Designing an antibody Fv against bacterial Ferredoxin-1

Target, Ferredoxin-1: MARKFYVDQDECIACESCVEIAPGAFAMDPEIEKAYVKDVEGASQEEVEEAMDTCPVQCIHWEDE

Starting Fv: VH: QVQLVQSGAEVKKPGASVKLSCKASGYTSTRAFDHWVRQAPGQSLEWLGWINLRYGYTQYSQKFQDRVTITRDTSARTSYMELSSLRSGDTAVYFCAREPITRRRYGIQYWGKGTLVTVSS VL: DIQMTQSPDSLAVSLGERATINCKSSQSLLGRYRRRNYLAWYQQKPGQPPKVLIYWGSNRFSGVPDRFSASGSGTDFTLTISSLQAADVAVYYCHQNLQMPPTFGQGTKVEIK

Predicted structure:
């Protein structure tokens, strides 16, 4: 099973960097204007880690931490 | 090419508020953060807060969060910073600065020329 | 908040000589996955806004002259001007954007001796 991760939407400031880095895993929710994980298998671990590092508020997390 | 045009100098009395504006000219995208940073005479740079130009989300420095409000008008490609309850220690040049949203965080690339706010009795 | 401390506070250097500016952060500026240091260097000439010179600890922005170089990792960083020119008279700031709020060093004033 792919390792699960999520966006803390309370902290998300909608920079969209995660969507640009890993468009297969992240998308913007048009109703709340925040990022979310659409597919945990939609990006490599390297891409997910890059999105985590790039987030200016560090709001993307692995569920198992 | 991209210029950030800031509103003019302000002279205020203690206890007043000031609202400064920052308008982008030339080709610009709303996929950016506007930072507001001040510099008191002879002092370092001090970050006040930022705003996501497209969505309007803000964060503020804890030191200023009770007194600063940053807003934007996307149709005018303009951000605003309002500082209330002014005191003499707020005398500074206030910069707006634009950080484009990209896959990478390169730092703050575009700076306005700054607006001098003088607070005196 | 991550504190940024520069040394020296001011520096006088003869034209054509090397200027060295140090910056120390109170916490490591390496990202969680150790891909890059979230440290930038800014130049502020008299009467002007800051201008970014270096990102990620050591990378020059396009258009920044080769005489500017930077190194360091973690908590200790250095900006070097290999051959000082008159145009380099400015205050130089290090800046971190790893952790909110982003913070600046107190600045290092570089003058011609």

Numbering is sequential along each chain. H: and L: mark the binder's heavy and light chains, and unprefixed residues are the target's. The heavy chain covers the Ile13–Glu16 loop and nearby Glu20, Glu33 and Pro56. CDR-L1 faces an acidic helix carrying Glu49, Glu50 and Asp53, and reaches Trp62 and Glu65. All structures and binding effects here are computed predictions, not experimental findings.

Each mutant is built on and compared with the working design, meaning the best so far.

1. H:N52S + H:L53P. In CDR-H2, H:Asn52 hydrogen-bonds to the backbone of Ile13 and Ala14, while H:Leu53 has no stable contact. With these substitutions, the complex is predicted to form more readily, and both are kept. The serine only grazes the loop, but the proline packs against Cys15. That packing, or a stiffer CDR, may outweigh the lost hydrogen bonds.

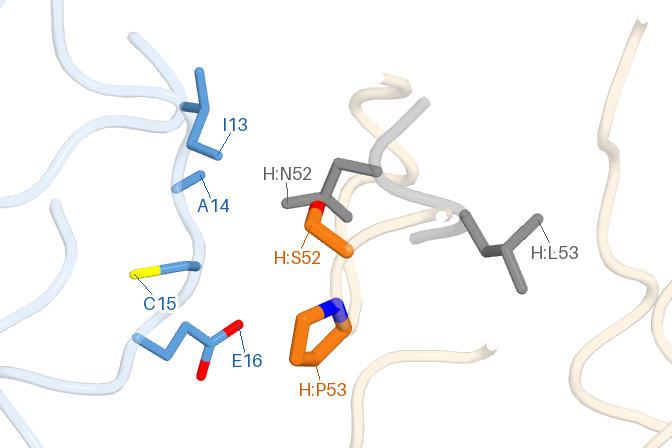
H:N52S + H:L53P beside Ile13, Ala14 and Cys15, with old side chains gray, new ones orange and target residues blue. Throughout, dashed lines are the polar contacts of just the one model drawn; the description keeps to bonds found in a majority of the models.

2. H:Y55D + L:M100I. H:Tyr55 in CDR-H2 rests on Ala14, Met28 and Glu33, and L:Met100 in CDR-L3 brushes Pro56. In the model, the pair appears to compromise binding severely and is dropped. No reliable pose emerges. Plausibly, aspartate gives up the ring's packing and brings negative charge too near Glu33.

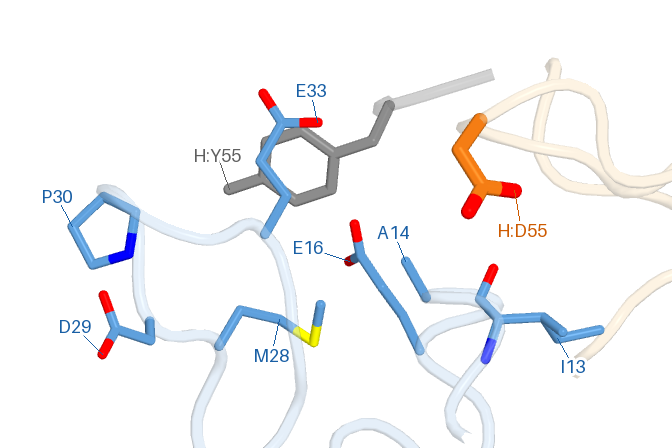
H:Y55D with Ala14, Glu16, Met28 and Glu33.

3. H:Y57Q + L:G31P. H:Tyr57 in CDR-H2 covers Ile13, Ala14 and Glu33, bonding to the Glu33 backbone; L:Gly31 in CDR-L1 just reaches Asp53. This is a large predicted loss, so the working design stands. Glutamine keeps the hydrogen bond but packs only on Ile13. Proline meets Asp53, while its neighbors lose hydrogen bonds to Asp53 and Glu65. Reduced aromatic coverage and a distorted CDR-L1 could both contribute.

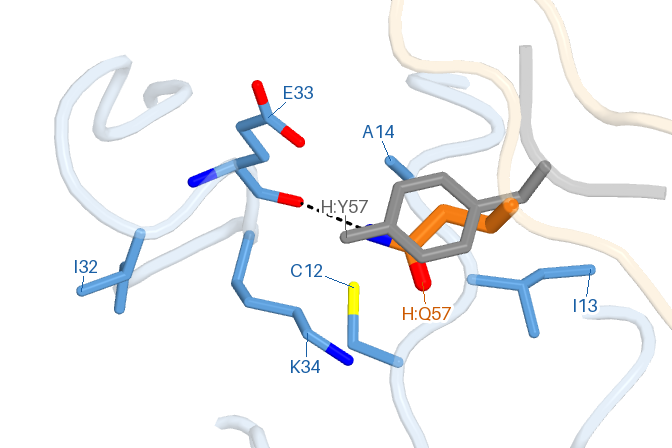
H:Y57Q near Ile13, Ala14 and Glu33.

4. H:S52N + L:Y38F. H:Ser52 skims Ile13 through Cys15, and L:Tyr38 in CDR-L1 lies against Asp53. With both changes, the complex is expected to form about as readily, and neither is adopted. Asparagine recovers its backbone hydrogen bonds, but H:Pro53 leaves Cys15, perhaps an even trade. Phenylalanine still packs against Asp53, suggesting the hydroxyl is dispensable.

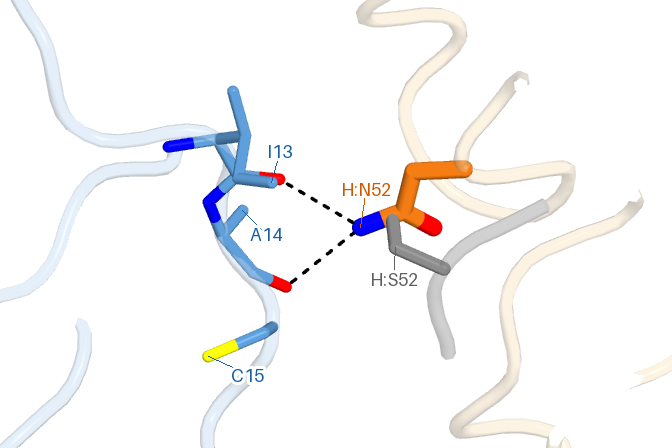
H:S52N alongside Ile13, Ala14 and Cys15.

5. H:R105Y + L:Y33L. H:Arg105 in CDR-H3 grazes Thr54. L:Tyr33 in CDR-L1 nestles among Glu49, Met52, Asp53, Trp62 and Glu65, hydrogen-bonding to Glu65 and, through its backbone, to Asp53. As computed, the pair appears to weaken binding greatly and is discarded. The complex cannot be placed with confidence. Leucine lacks tyrosine's reach and hydroxyl, a likely cost, though the new CDR-H3 ring may also interfere.

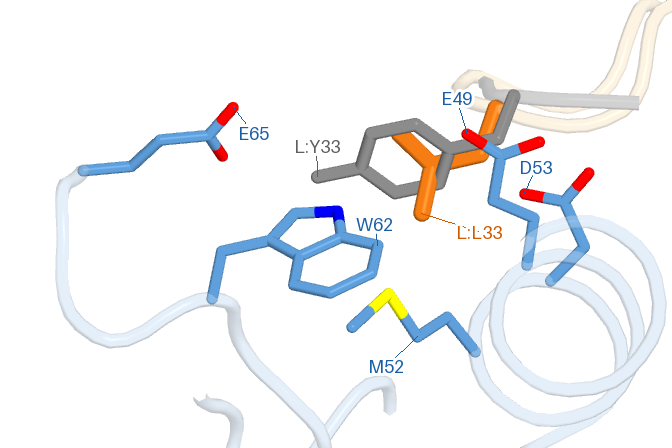
L:Y33L with Met52, Trp62 and Glu65.

6. H:R103Q + L:Y33R. H:Arg103 in CDR-H3 lightly contacts Glu20 and Ile21, while L:Tyr33 spans the helix, Trp62 and Glu65. The pair is a large predicted loss and is not kept. Glutamine makes no lasting contact. The new arginine holds the helix and forms a salt bridge with Glu65, but does not pack against Trp62 or Glu65. Complementary charge seems a poor replacement for the ring's fit.

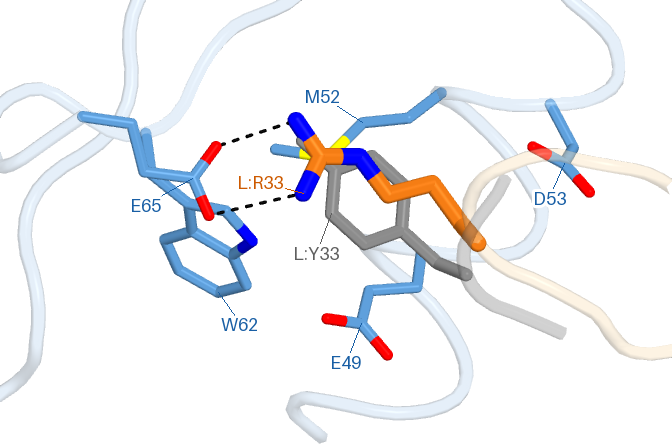
L:Y33R among Glu49, Met52, Trp62 and Glu65.

7. L:R34L + L:Y38F. L:Arg34 in CDR-L1 lies along the acidic helix, with salt bridges to Glu46 and Glu50; L:Tyr38 touches Asp53. With these substitutions, the complex is predicted to form more readily, and this becomes the working design. Leucine retains Glu50 packing and the backbone bond to Asp53, while L:Phe38 and H:Arg105 both gain packing against Thr54. A closer fit may compensate for the lost salt bridges. L:Y38F also appears in neutral mutant 4, which points toward L:R34L without isolating it.

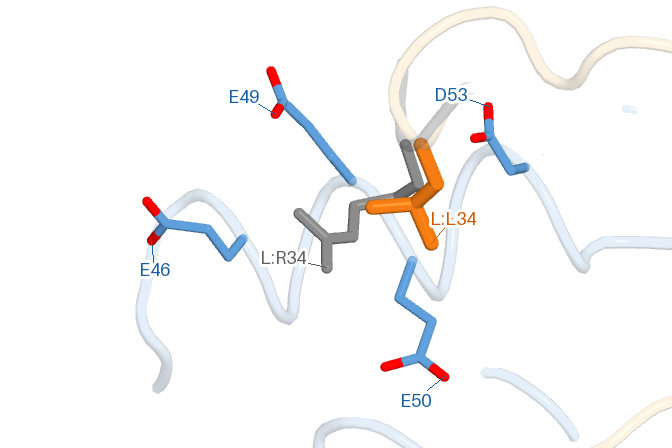
L:R34L facing Glu46, Glu49, Glu50 and Asp53.

8. H:T102G + L:L34T. H:Thr102 in CDR-H3 hardly reaches Glu20, and L:Leu34 contacts Glu50 and Asp53. In the model, the pair appears to boost binding, and both carry forward. The glycine backbone hydrogen-bonds to Ser17 and Glu20, probably because losing the side chain lets the loop approach. L:Thr34 adds packing and a hydrogen bond at Asp53, whose carboxylate suits a small hydroxyl donor. Either substitution could drive the gain.

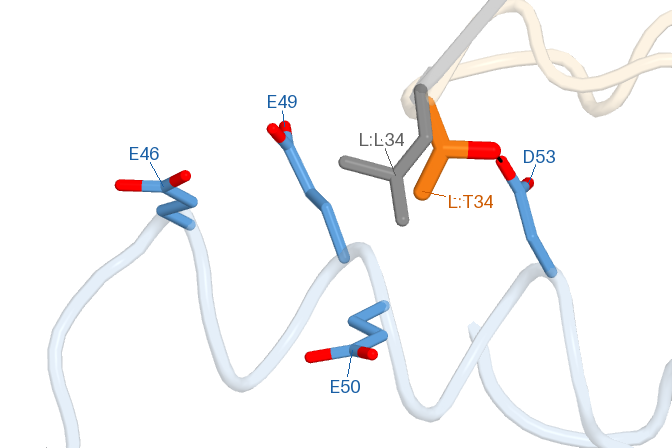
L:L34T next to Glu50 and Asp53.

9. H:R31N + H:S52Y. H:Arg31 in CDR-H1 forms a salt bridge with Glu16, and H:Ser52 now bonds to the Ile13 backbone. This is a large computed loss and is set aside. Asparagine contacts Cys15 and tyrosine packs against Ile13 and Cys15, but both original interactions vanish. H:Phe33, H:Trp50 and H:Tyr55 also lose contacts, suggesting that the added ring crowds its aromatic neighbors.

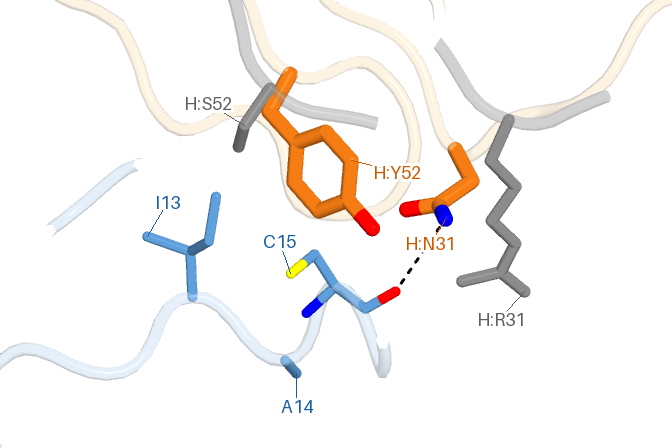
H:R31N + H:S52Y near Ile13, Ala14 and Cys15, with the previous binder superimposed on the new pose.

10. H:Y55K + L:Y33N. H:Tyr55 covers Ala14, Glu16, Met28 and Glu33; L:Tyr33 still bridges the helix, Trp62 and Glu65. With both replaced, the complex is expected to form far less readily, so the tyrosines stay. Lysine pairs with Glu33 but abandons Glu16 and Met28. Asparagine hydrogen-bonds to Asp53 and Trp62 but packs less widely and loses Glu65. The new polar bonds apparently cannot repay the lost aromatic surface.

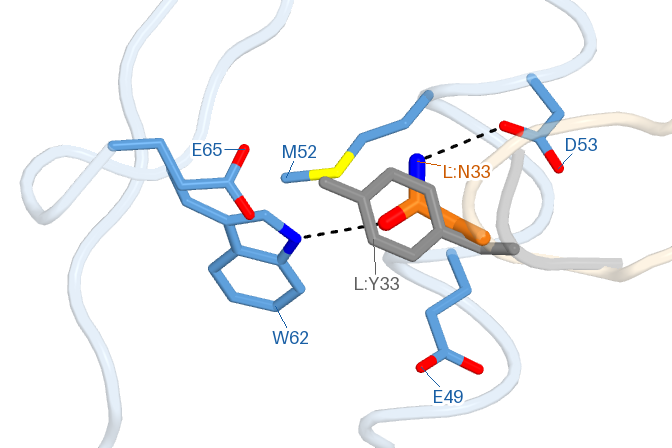
L:Y33N with Asp53, Trp62 and Glu65.

11. H:F33V + H:Q59M. H:Phe33 in CDR-H1 sits against Ile13, Cys15 and Pro56, and H:Gln59 in CDR-H2 touches Ile13. The pair is a predicted loss for binding and is dropped. Methionine keeps the Ile13 contact, but valine only brushes Cys15, and H:Ser52 loses its hydrogen bond. Valine is probably too short to fill this hydrophobic patch.

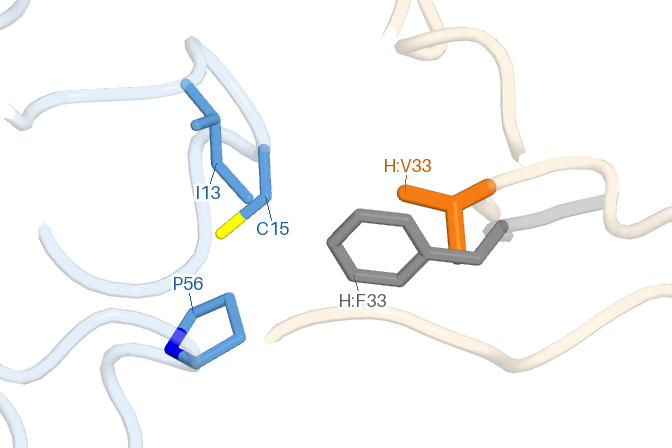
H:F33V opposite Ile13, Cys15 and Pro56.

12. H:I101R + H:G102K. In CDR-H3, H:Ile101 packs along Cys15, Glu16 and Ser17, while the H:Gly102 backbone bonds to Ser17 and Glu20. As modelled, the pair appears to damage binding badly, leaving the working design unchanged. Arginine gains salt bridges to Glu16 and Glu20, but lysine finds no steady partner, and the bridges from H:Arg31 to Glu16 and H:Arg103 to Glu50 disappear. The long cations likely displace existing interactions.

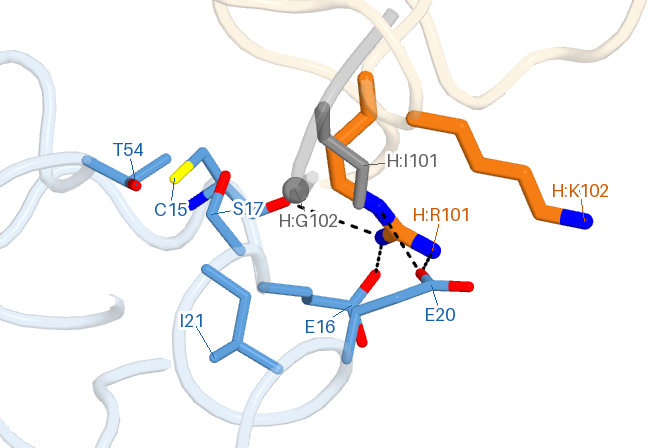
H:I101R + H:G102K around Cys15, Glu16, Ser17 and Glu20.

13. H:R103P + L:R36N. H:Arg103 and CDR-L1's L:Arg36 both form salt bridges with Glu50, and the former also holds Ile21. With these substitutions, the complex is predicted to form less readily, and both arginines stay. Proline makes only glancing contacts, asparagine has no stable ones, and H:Gly102 loses its bond to Ser17. Lost charge pairing and an altered CDR-H3 backbone are both plausible causes.

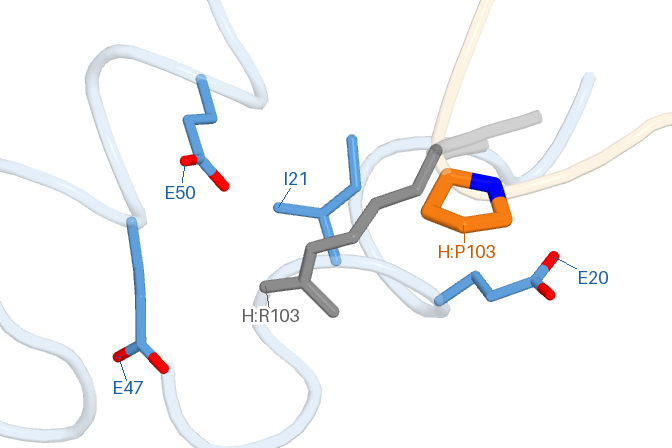
H:R103P near Glu20, Ile21 and Glu50.

14. H:Y57L + L:G31Y. H:Tyr57 lies across Ile13, Ala14, Glu33 and Lys34, bonding to the Glu33 backbone; L:Gly31 skims Asp53. In the prediction, the pair appears to compromise binding severely and is rejected. There is no trustworthy pose to inspect. Leucine cannot supply tyrosine's side-chain hydrogen bond, and CDR-L1 may need glycine's flexibility, both consistent with mutant 3.

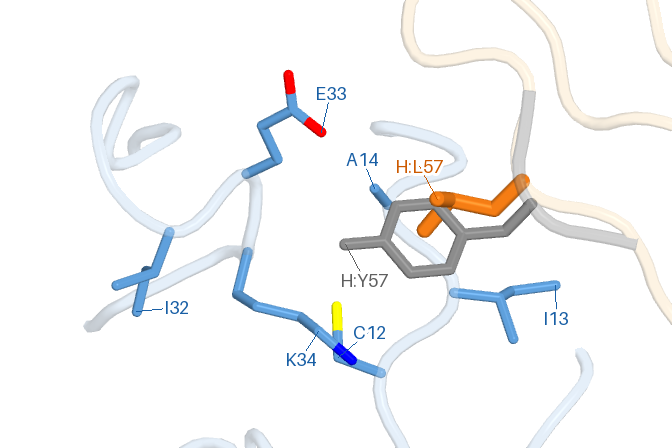
H:Y57L superimposed on the working design's pose, near Ile13, Ala14, Glu33 and Lys34.

15. H:R54Y + L:Y33I. H:Arg54 in CDR-H2 forms a salt bridge with Glu16, and L:Tyr33 occupies its site by Met52, Trp62 and Glu65. This is a large predicted loss, and neither change is kept. The binding geometry is too uncertain for contacts to explain it. Removing a charge partner for Glu16 and swapping a flat ring for branched isoleucine could each hurt.

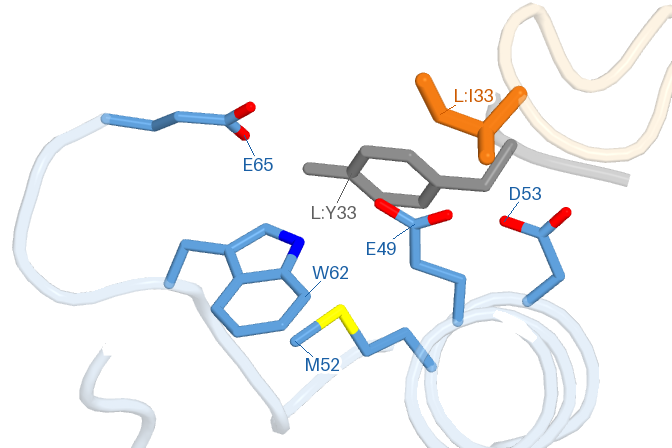
L:Y33I overlaid on the working design's pose, beside Met52, Trp62 and Glu65.

16. L:R36S + L:L98T. L:Arg36 pairs with Glu50, and L:Leu98 in CDR-L3 grazes Pro56 and Gln58. With these changes, the complex is expected to form far less readily, so both are discarded. Serine loses Glu50, threonine only brushes Gln58, and H:Tyr55 and H:Ile101 lose packing around Glu16. The missing salt bridge may matter, but the contacts do not clearly explain why this loss exceeds that of mutant 13.

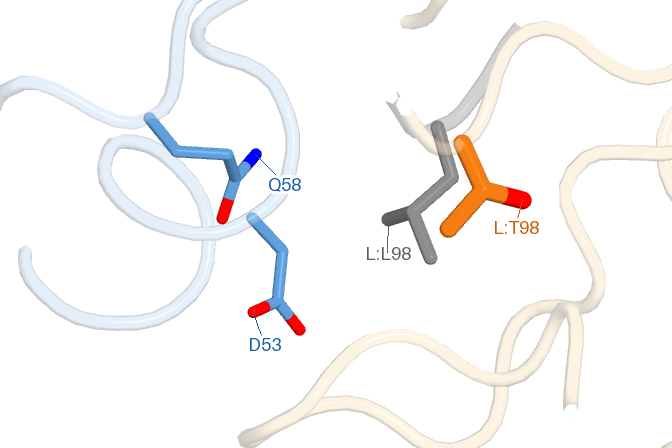
L:L98T with Asp53 and Gln58.

The best design overall is mutant 8, carrying H:N52S + H:L53P + H:T102G + L:R34T + L:Y38F relative to the start. It is predicted to bind far better than the starting Fv, with a confidently modelled interface.

Final Fv: VH: QVQLVQSGAEVKKPGASVKLSCKASGYTSTRAFDHWVRQAPGQSLEWLGWISPRYGYTQYSQKFQDRVTITRDTSARTSYMELSSLRSGDTAVYFCAREPIGRRRYGIQYWGKGTLVTVSS VL: DIQMTQSPDSLAVSLGERATINCKSSQSLLGRYTRRNFLAWYQQKPGQPPKVLIYWGSNRFSGVPDRFSASGSGTDFTLTISSLQAADVAVYYCHQNLQMPPTFGQGTKVEIK

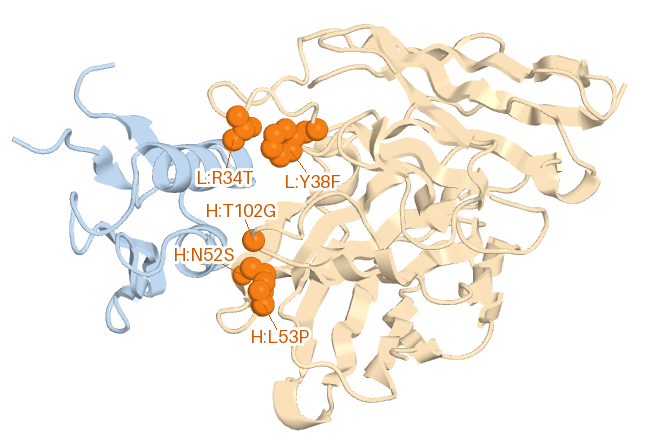
The final complex, with the target pale blue, the binder pale orange and side chains that differ from the start as orange spheres.

So what does this target want? Substitutions come in pairs here, so preferences at single positions are inferences. The predictions favor broad aromatic packing: H:Phe33 and H:Trp50 over Ile13 and Pro56, H:Tyr55 and H:Tyr57 over Ala14 and Glu33, and L:Tyr33 against Met52, Trp62 and Glu65. Around these rings, they favor keeping H:Arg31 and H:Arg54 opposite Glu16, and H:Arg103 and L:Arg36 opposite Glu50.

Where the loops approach closely, the predictions favor compact residues such as H:Ser52, H:Pro53, H:Gly102, L:Gly31 and L:Thr34, with nonpolar packing from H:Ile101 and L:Phe38 alongside. They disfavor trading the interface rings for aliphatic or polar side chains, adding bulk at the tight positions, and introducing positive charge merely because the target is acidic.